# Designing a minibinder against a Mesorhizobium autotransporter protein

The target is an autotransporter outer membrane beta-barrel domain-containing protein from Mesorhizobium, and the sequence shown may be just one domain of it.

Target sequence: MLPGFASGIRVGGIRALSISGTPVTTATEDSAYAGFTAVASGGTLPYTYSLVGLWPPGITVNSGSGAVSGTPTTPGTYASLSVRVTDGVAATADLAAFTITVAVSGATSQAMTPSAYVNSNGPRQSMLPGTFINEA

Starting binder, 82 residues: LNFILNRMKRKLKDLAKNMGNKKEAEKVIDEYAKKLKDAVEKGDKKEVIKILQDMEDELIDLGLDEKKVPQVLNETYADIYQ

In silico complex, binder last:
């Protein structure tokens, strides 16, 4: 038994919590995001993974494995995204921030944004000249 | 449980396969797997976490990849409790 080794305590064994991964920065609406896995090391087991920022709806992370996957449903440019690991003593580390661009599929009428018209700007009945009178 | 622990052992031994101290690393992996099994069967989740932490430190000290070891151990933890 070697001295020091037999102690079983590596007091410098507290390694800084870190996280790595290579984010996939492009996707297409309603198509499977290719995905990636964030990998943590150091810190204190166990790890929990979470998403940081306003991610495309439809993309999630597996909190135990760090796997990021899903199918985004809304085109757009999503900046300032990251994946966070939280360790067993609540320390955190984040991937370097990145942007995911979700492209329109061409067949999709995302002009459905004007449907927002329908539910909000809508016809609060003010209407003109009258109002809703033009029905009829 | 035995399936999860055997998978953990296989992955960790693969990380050690090209090392000069492969036999020592494999022995440590087997010893910790037995400790893990006992702690999980007792329902002592805090002990399981401590064993995984001690195992990580010892395997990294033996020279296993410090990025991949905790990935395997955390995957094992998630498999046991998720």
């Amino acid at each position: 038994m070697l001295p020091g080794f037999a102690s079983g305590i590596r007091v410098g064994g507290i390694r800084a919590l870190s996280i790595s991964g290579t984010p996939v920065t492009t996707a297409t609406e309603d198509s499977a995001y290719a995905g990636f896995t964030a990998v943590a090391s150091g810190g204190t087991l166990p790890y929990t993974y979470s998403l940081v920022g306003l991610w495309p709806p439809g993309i999630t992370v597996n909190s135990g494995s760090g796997a990021v996957s899903g199918t985004p449903t809304t085109p757009g440019t999503y900046a300032s995204l990251s994946v966070r690991v939280t360790d067993g003593v609540a320390a955190t580390a984040d991937l370097a921030a990145f942007t995911i661009t979700v492209a329109v599929s061409g067949a999709t009428s995302q002009a459905m944004t004007p449907s927002a018209y329908v539910n909000s700007n809508g016809p609060r009945q003010s209407m003109l000249p009258g109002t809703f009178i033009n029905e009829a | 449980l035995n399936f999860i622990l055997n998978r953990m052992k296989r992955k960790l031994k693969d990380l050690a396969k090209n090392m000069g101290n492969k036999k020592e690393a494999e022995k440590v992996i087997d010893e910790y797997a037995k400790k893990l099994k006992d702690a999980v069967e007792k329902g002592d989740k805090k002990e399981v976490i401590k064993i995984l932490q001690d195992m990580e430190d010892e395997l990294i000290d033996l020279g296993l990849d410090e990025k991949k070891v905790p990935q395997v151990l955390n995957e094992t933890y998630a498999d046991i409790y998720q």

The site combines the target's strand residues Ser20, Val39, Ala40, Ser41 and Tyr49 with its loop residues Arg15, Gly43 to Tyr47, and Gly64. The binder faces it with helices 3 and 4.

Every structure, and every gain, loss or tie described here, is a computational estimate and has not been measured. Each step makes several replacements in the parent, the best design so far.

## Step 1

Problem: What does E24K + D57Q + D61F + A78N do to the starting binder?

Solution: It scores below the parent and is dropped. No reliable binding arrangement emerges. Binder Asp57 forms a salt bridge with target Arg15 in the parent, and neutral glutamine cannot supply that charge. Together with E24K and D61F, this also makes the binder less negative, which may matter near an arginine.

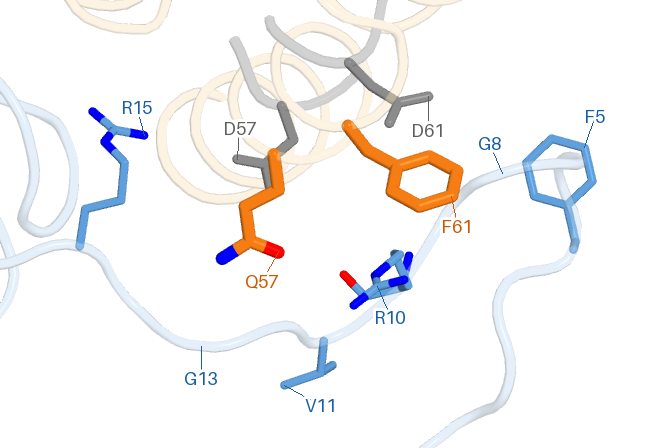
D57Q and D61F are shown near target Phe5, Arg10 and Arg15, with old side chains gray, new ones orange and target residues blue. Only one of the repeated predictions is pictured each time, with dashes for its possible hydrogen bonds; the description keeps to bonds found in a majority of the models.

## Step 2

Problem: How does Q53F + K67A + P70D compare with the parent?

Solution: The variant scores far below it, with no dependable placement on the target. Phenylalanine cannot make the side-chain hydrogen bond from binder Gln53 to the target's Leu45 backbone. Alanine shortens binder Lys67, which meets target Ser41, while Asp70 brings charge where proline rests against target Ser41 and Tyr47. Any of these could hurt.

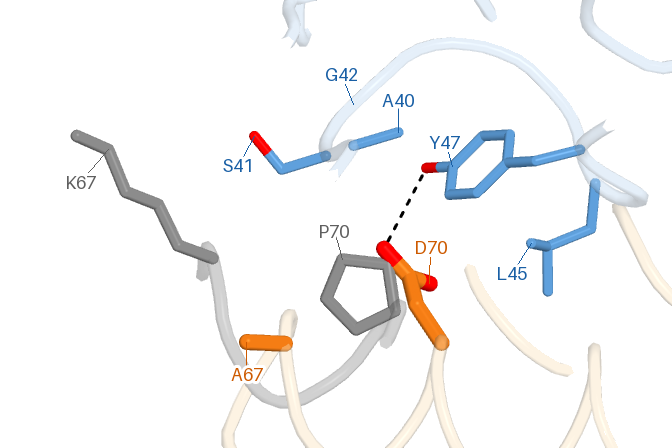
P70D and K67A appear beside target Ala40, Ser41 and Tyr47.

## Step 3

Problem: What follows from E24V + E56S + N74F?

Solution: This set lands far below the parent, and its position on the target is uncertain. Serine lacks the charge that pairs binder Glu56 with target Arg15. Phenylalanine lacks the amide with which binder Asn74 hydrogen-bonds to the backbone of target Tyr47 and Gly64. Both losses are plausible causes, whereas binder position 24 has no lasting contact to lose.

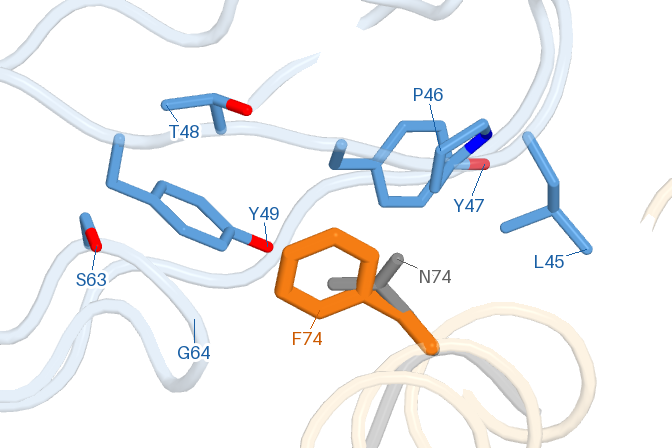
N74F, laid onto the earlier design's pose, is shown with target Leu45, Tyr47 and Gly64.

## Step 4

Problem: Where does I49E + E58V + L73Q leave the design?

Solution: It scores far below the parent, and no convincing complex forms in the model. Binder Ile49 and Leu73 lie against target Pro46 and Leu45, respectively. Polar replacements probably suit these nonpolar side chains poorly. Binder Glu58 has no regular partner on the target.

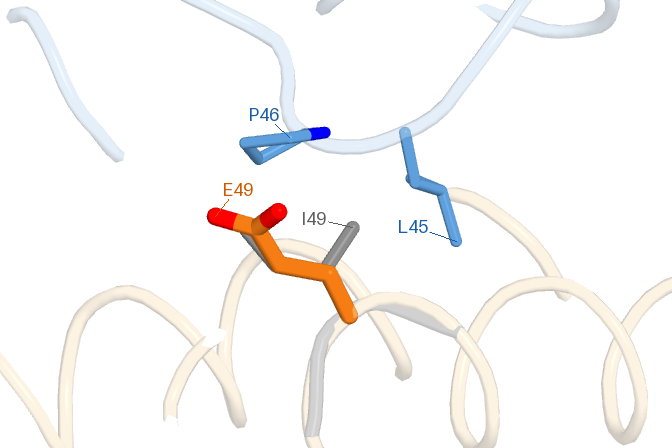
I49E is overlaid on the earlier design's pose next to target Leu45 and Pro46.

## Step 5

Problem: What is the effect of E24Q + E56A + E58D + P70I?

Solution: The score falls far below the parent's, with the docking unresolved. Alanine at binder position 56 gives up the salt bridge to target Arg15, and branched Ile70 may crowd target Ser41 and Tyr47. The other replacements affect residues without stable target contacts.

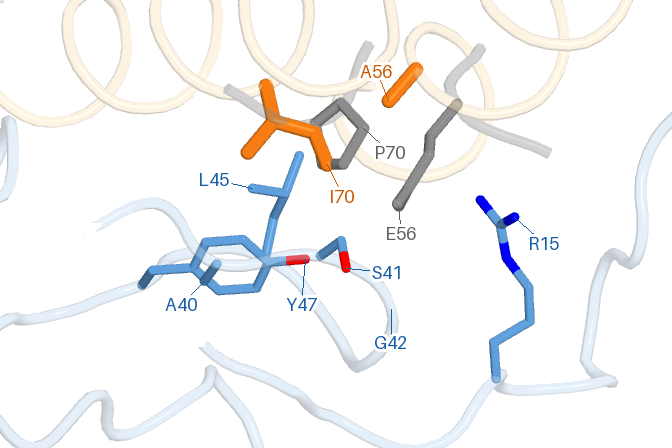
P70I and E56A are drawn with target Arg15, Ser41, Leu45 and Tyr47.

## Step 6

Problem: How does the binder respond to D57Y + L62I + P70M + L73A?

Solution: It scores far below the parent and finds no trustworthy fit. Binder Tyr57 removes a charge partner for target Arg15, Met70 needs more room than proline, and Ala73 offers less surface to target Leu45. Their effects cannot be separated from each other or from L62I, which lies outside the contacts.

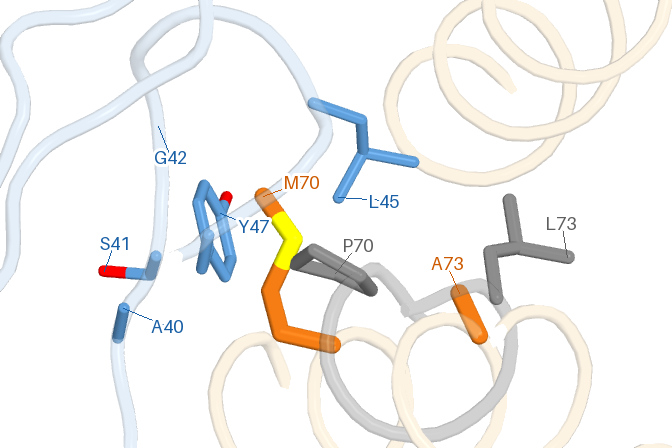
P70M and L73A sit near target Ser41, Leu45 and Tyr47.

## Step 7

Problem: What comes of K35L + V48G + Q53N?

Solution: This design scores above the parent and takes its place. Binder Asn53 keeps glutamine's hydrogen bond to the target's Leu45 backbone and also nestles against that residue. The shorter amide may allow a closer fit. Binder positions 35 and 48 make no steady contact before or after, though they could contribute indirectly.

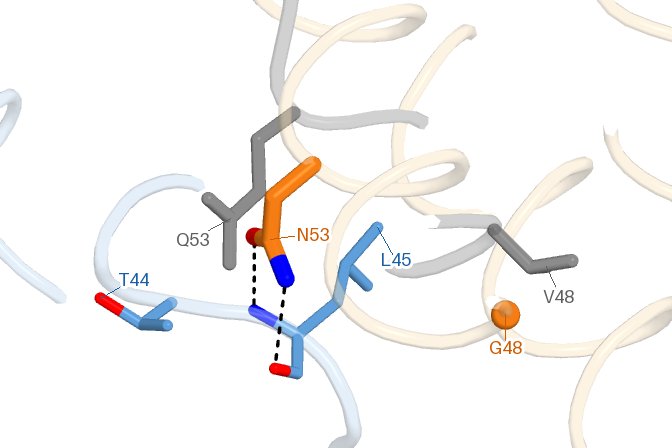
Q53N and V48G are shown with target Thr44 and Leu45.

## Step 8

Problem: How does I60L + N74D + Y77W fare?

Solution: It ends far below the new parent, without a credible binding arrangement. Aspartate resembles binder Asn74 in shape but cannot donate hydrogen bonds to the target's backbone carbonyls, a possible cause. The other replacements reshape binder Ile60, against target Arg15, and enlarge binder Tyr77, against target Pro46.

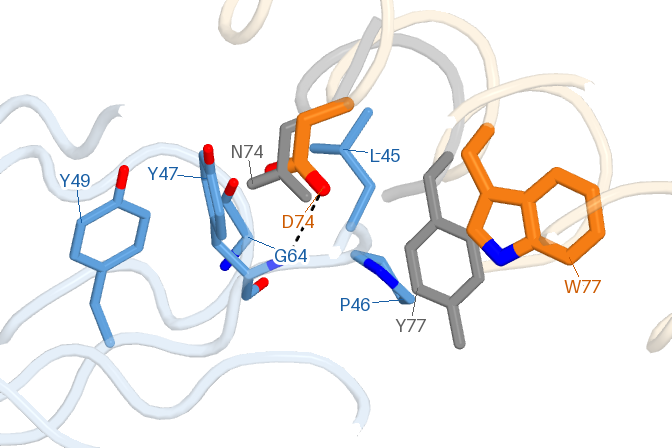
N74D and Y77W appear alongside target Pro46, Tyr47 and Gly64.

## Step 9

Problem: What happens with L52I + P70A + N74W?

Solution: The result is far below the parent, and the model cannot place the binder reliably. Bulky tryptophan probably disrupts the fit of binder Asn74 against the backbone of target Tyr47 and Gly64. However, binder Pro70 changes at the same time, as does Leu52, which only grazes target Leu45.

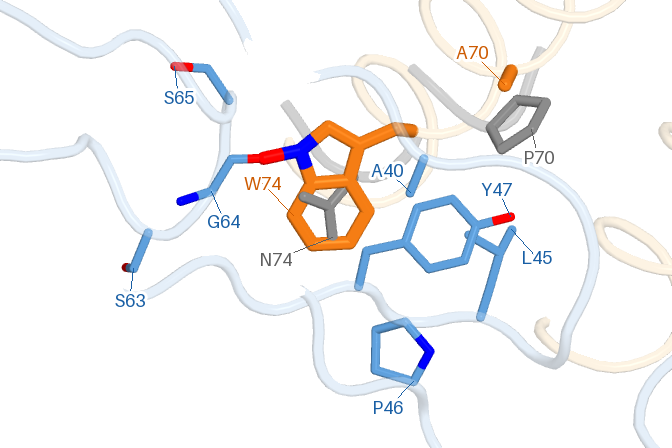
N74W and P70A are drawn near target Ala40, Tyr47 and Gly64.

## Step 10

Problem: What does E56D + I60V + E66D + Q82N bring?

Solution: It scores above the parent, and all four replacements are carried forward. In this parent, binder Glu56 only brushes target Gly43, Leu45 and Tyr47, whereas Asp56 forms a salt bridge with target Arg15. Binder Val60 preserves contact with that arginine. The binder shifts, and its Asn53 now also meets target Thr44.

Binder Asp66 stays peripheral, and Asn82 loses a faint contact with target Gly64. The restored charge pair is a plausible reason for the gain, but it is not tested alone.

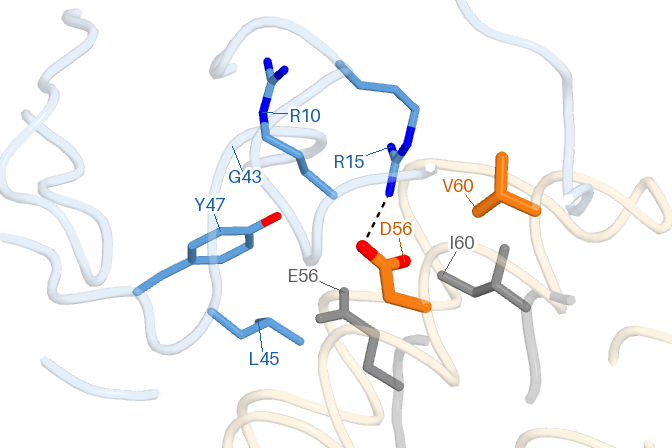
E56D and I60V are shown with target Arg15, Gly43, Leu45 and Tyr47.

## Step 11

Problem: How does D56A + N74L + Y77E measure up?

Solution: Far below the parent is where it scores, with no settled position on the target. Binder Ala56 cannot pair with target Arg15. Leu74 is close to asparagine in size but has no side-chain hydrogen bonding, and Glu77 presents a charge to target Pro46 in place of a ring. Each could contribute.

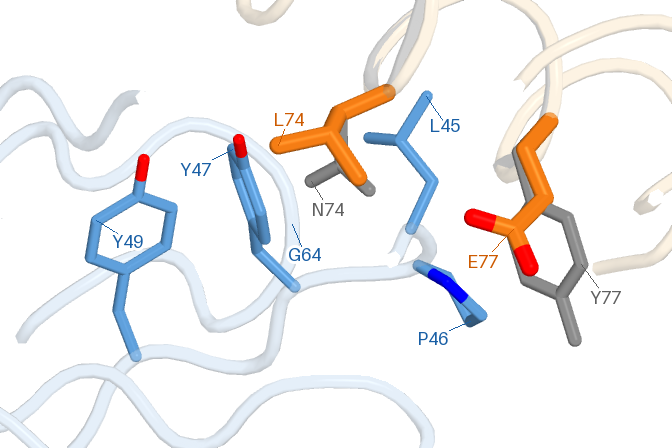
N74L and Y77E, laid onto the earlier design's pose, face target Pro46, Tyr47 and Gly64.

## Step 12

Problem: What is the outcome of D54I + L73N + Y77W?

Solution: This variant scores far below the parent. Binder Asn73 hardly reaches target Leu45, which leucine lay against, and binder Pro70 loses target Ser41. Binder Trp77 still meets target Pro46, Ile49 gains contact with it too, and position 54 stays clear. Reduced nonpolar contact at position 73 is a likely explanation, though the larger ring may share responsibility.

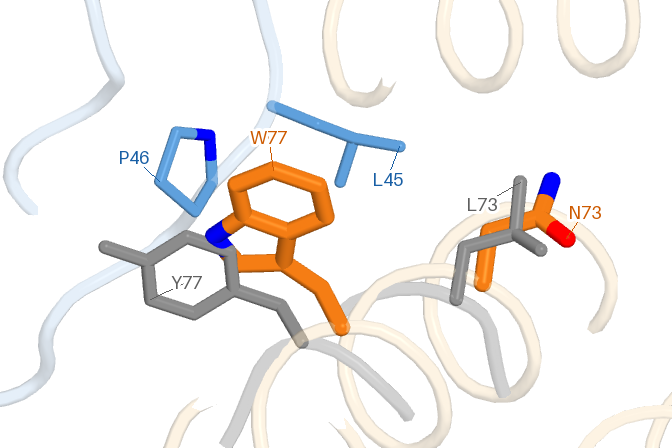
Y77W and L73N appear beside target Leu45 and Pro46.

## Step 13

Problem: What does the model make of D57G + P70K + L73K + N74H?

Solution: It puts the variant far below the parent and gives no dependable complex. Binder Gly57 abandons the salt bridge to target Arg15 and may loosen helix 3. Lysines at binder positions 70 and 73 bring charge toward target Tyr47 and Leu45, while His74 changes the hydrogen-bonding geometry. No single cause can be picked out.

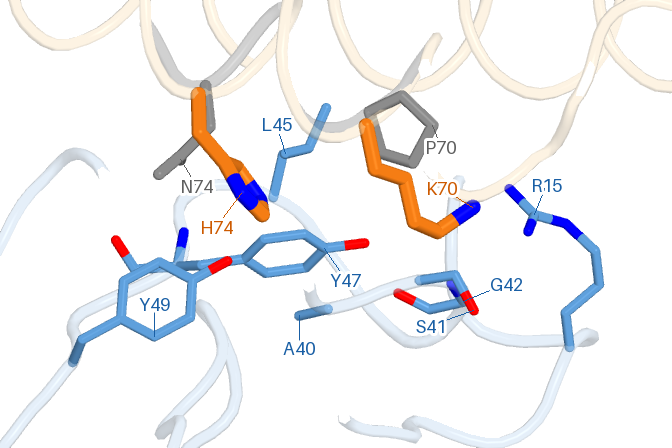
N74H and P70K are overlaid on the earlier design's pose near target Ser41, Leu45 and Tyr47.

## Step 14

Problem: Where does K50R + V60I + Y77I stand?

Solution: It scores about level with the parent, which is retained. Binder Ile60 still meets target Arg15, and Ile77 still meets target Pro46, suggesting that an aromatic ring is optional there. Target Ser41 loses contact with binder Pro70 but gains a backbone hydrogen bond from the binder's Asp66 region. Binder position 50 stays out of contact.

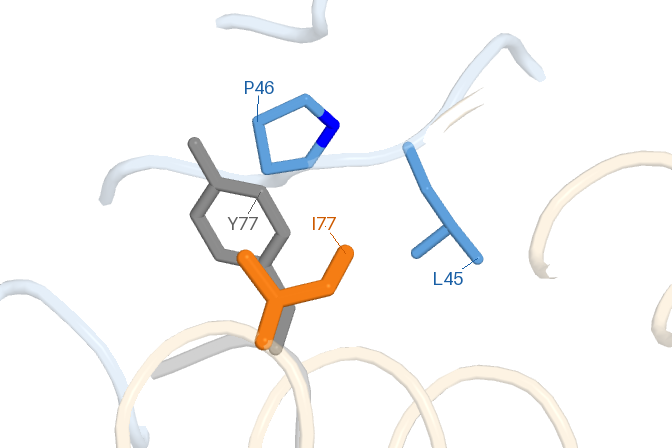
Y77I is shown next to target Leu45 and Pro46.

## Step 15

Problem: What results from G20K + P70A + A78N?

Solution: The design scores above the parent and succeeds it. Binder Ala78 has no steady contact in that parent, but Asn78 hydrogen-bonds to the target's Gly64 backbone. Binder Ala70 keeps proline's contacts with target Ser41 and Tyr47 and may favor helix formation, while Lys20 stays away from the target.

A78N and P70A also appear in the lower-scoring steps 1 and 9, respectively. Their companions or the different parents probably account for those results.

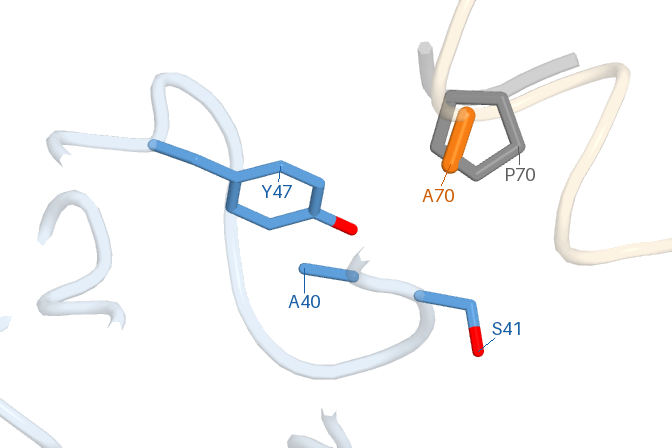
P70A is drawn with target Ala40, Ser41 and Tyr47.

## Step 16

Problem: How does L52Y + V60F + K67Q turn out?

Solution: It scores far below the parent, and the contacts do not explain why. Binder Gln67 keeps lysine's hydrogen bond to target Ser20 and contact with Val39, and adds Ser41. Binder Phe60 still meets target Arg15, and Tyr52 only skims target Leu45. Binder Asp56 even gains contact with target Leu45, and Asp61 a salt bridge with target Arg10.

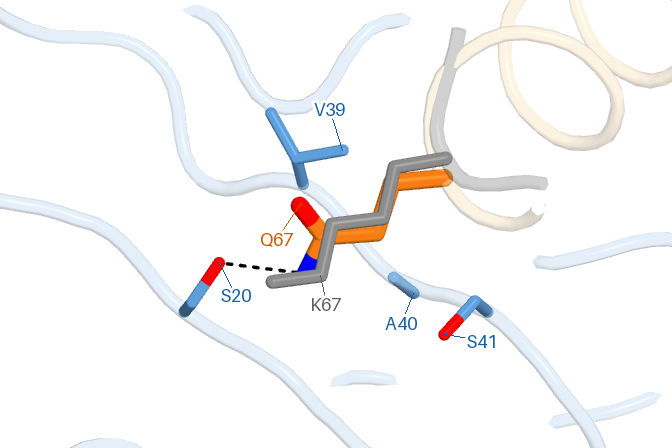
K67Q appears with target Ser20, Val39 and Ser41.

## Step 17

Problem: What is the effect of N53V + Q71F + Y77F?

Solution: The variant scores far below the parent. Binder Val53 still touches target Thr44 and Leu45 but loses the hydrogen bond to the Leu45 backbone, a plausible cause. Binder Phe77 stays against target Pro46, and position 71 trades a glancing contact with target Val39 for equally light ones with Thr37 and Ser65. The binder shifts, and new contacts from its Asp56 to target Leu45 and its Asp61 to target Arg10 do not compensate.

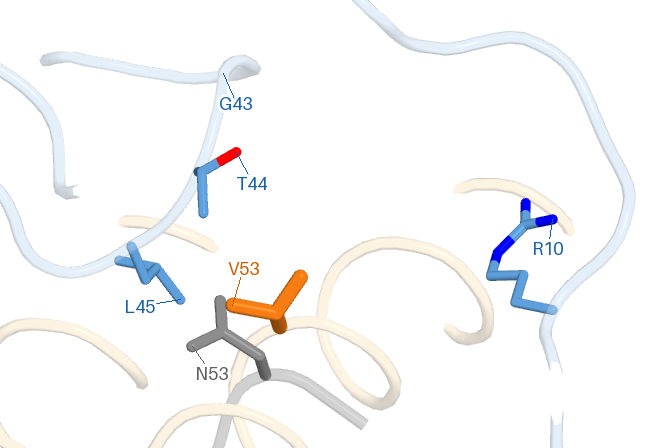
N53V is shown near target Gly43, Thr44 and Leu45.

## The final design and what the target wants

The best design comes from step 15 and carries the replacements of steps 7, 10 and 15. It scores far above the start, with a confidently predicted interface.

Final sequence: LNFILNRMKRKLKDLAKNMKNKKEAEKVIDEYAKLLKDAVEKGDKKEGIKILNDMDDELVDLGLDDKKVAQVLNETYNDIYN

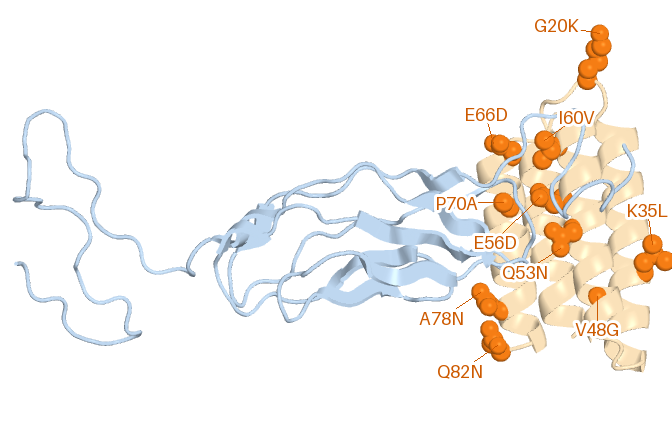
The whole final complex is shown with the target pale blue, the binder pale orange and the side chains that differ from the start as orange spheres.

Because replacements always come in groups, preferences at single positions are inferences. The predictions favor short amides facing the target's loop backbone: binder Asn53 at Leu45, Asn74 at Tyr47 and Gly64, and Asn78 at Gly64. Every variant that replaces Asn74 scores far below its parent.

Around target Arg15, they favor aspartate at binder position 56 and valine or isoleucine at 60. Keeping Asp57 also looks prudent, although it is not among the final design's main contacts.

Elsewhere, they favor binder Leu73 against target Leu45, tyrosine or isoleucine at 77 against target Pro46, and a compact alanine or proline at 70 against target Ser41 and Tyr47. Binder Lys67 completes the interface at target Ser20 and Val39.

The predictions argue against removing the acids near target Arg15, putting bulk or charge at binder position 70, making 73 small or polar, and giving up the backbone hydrogen bonds from 53 and 74.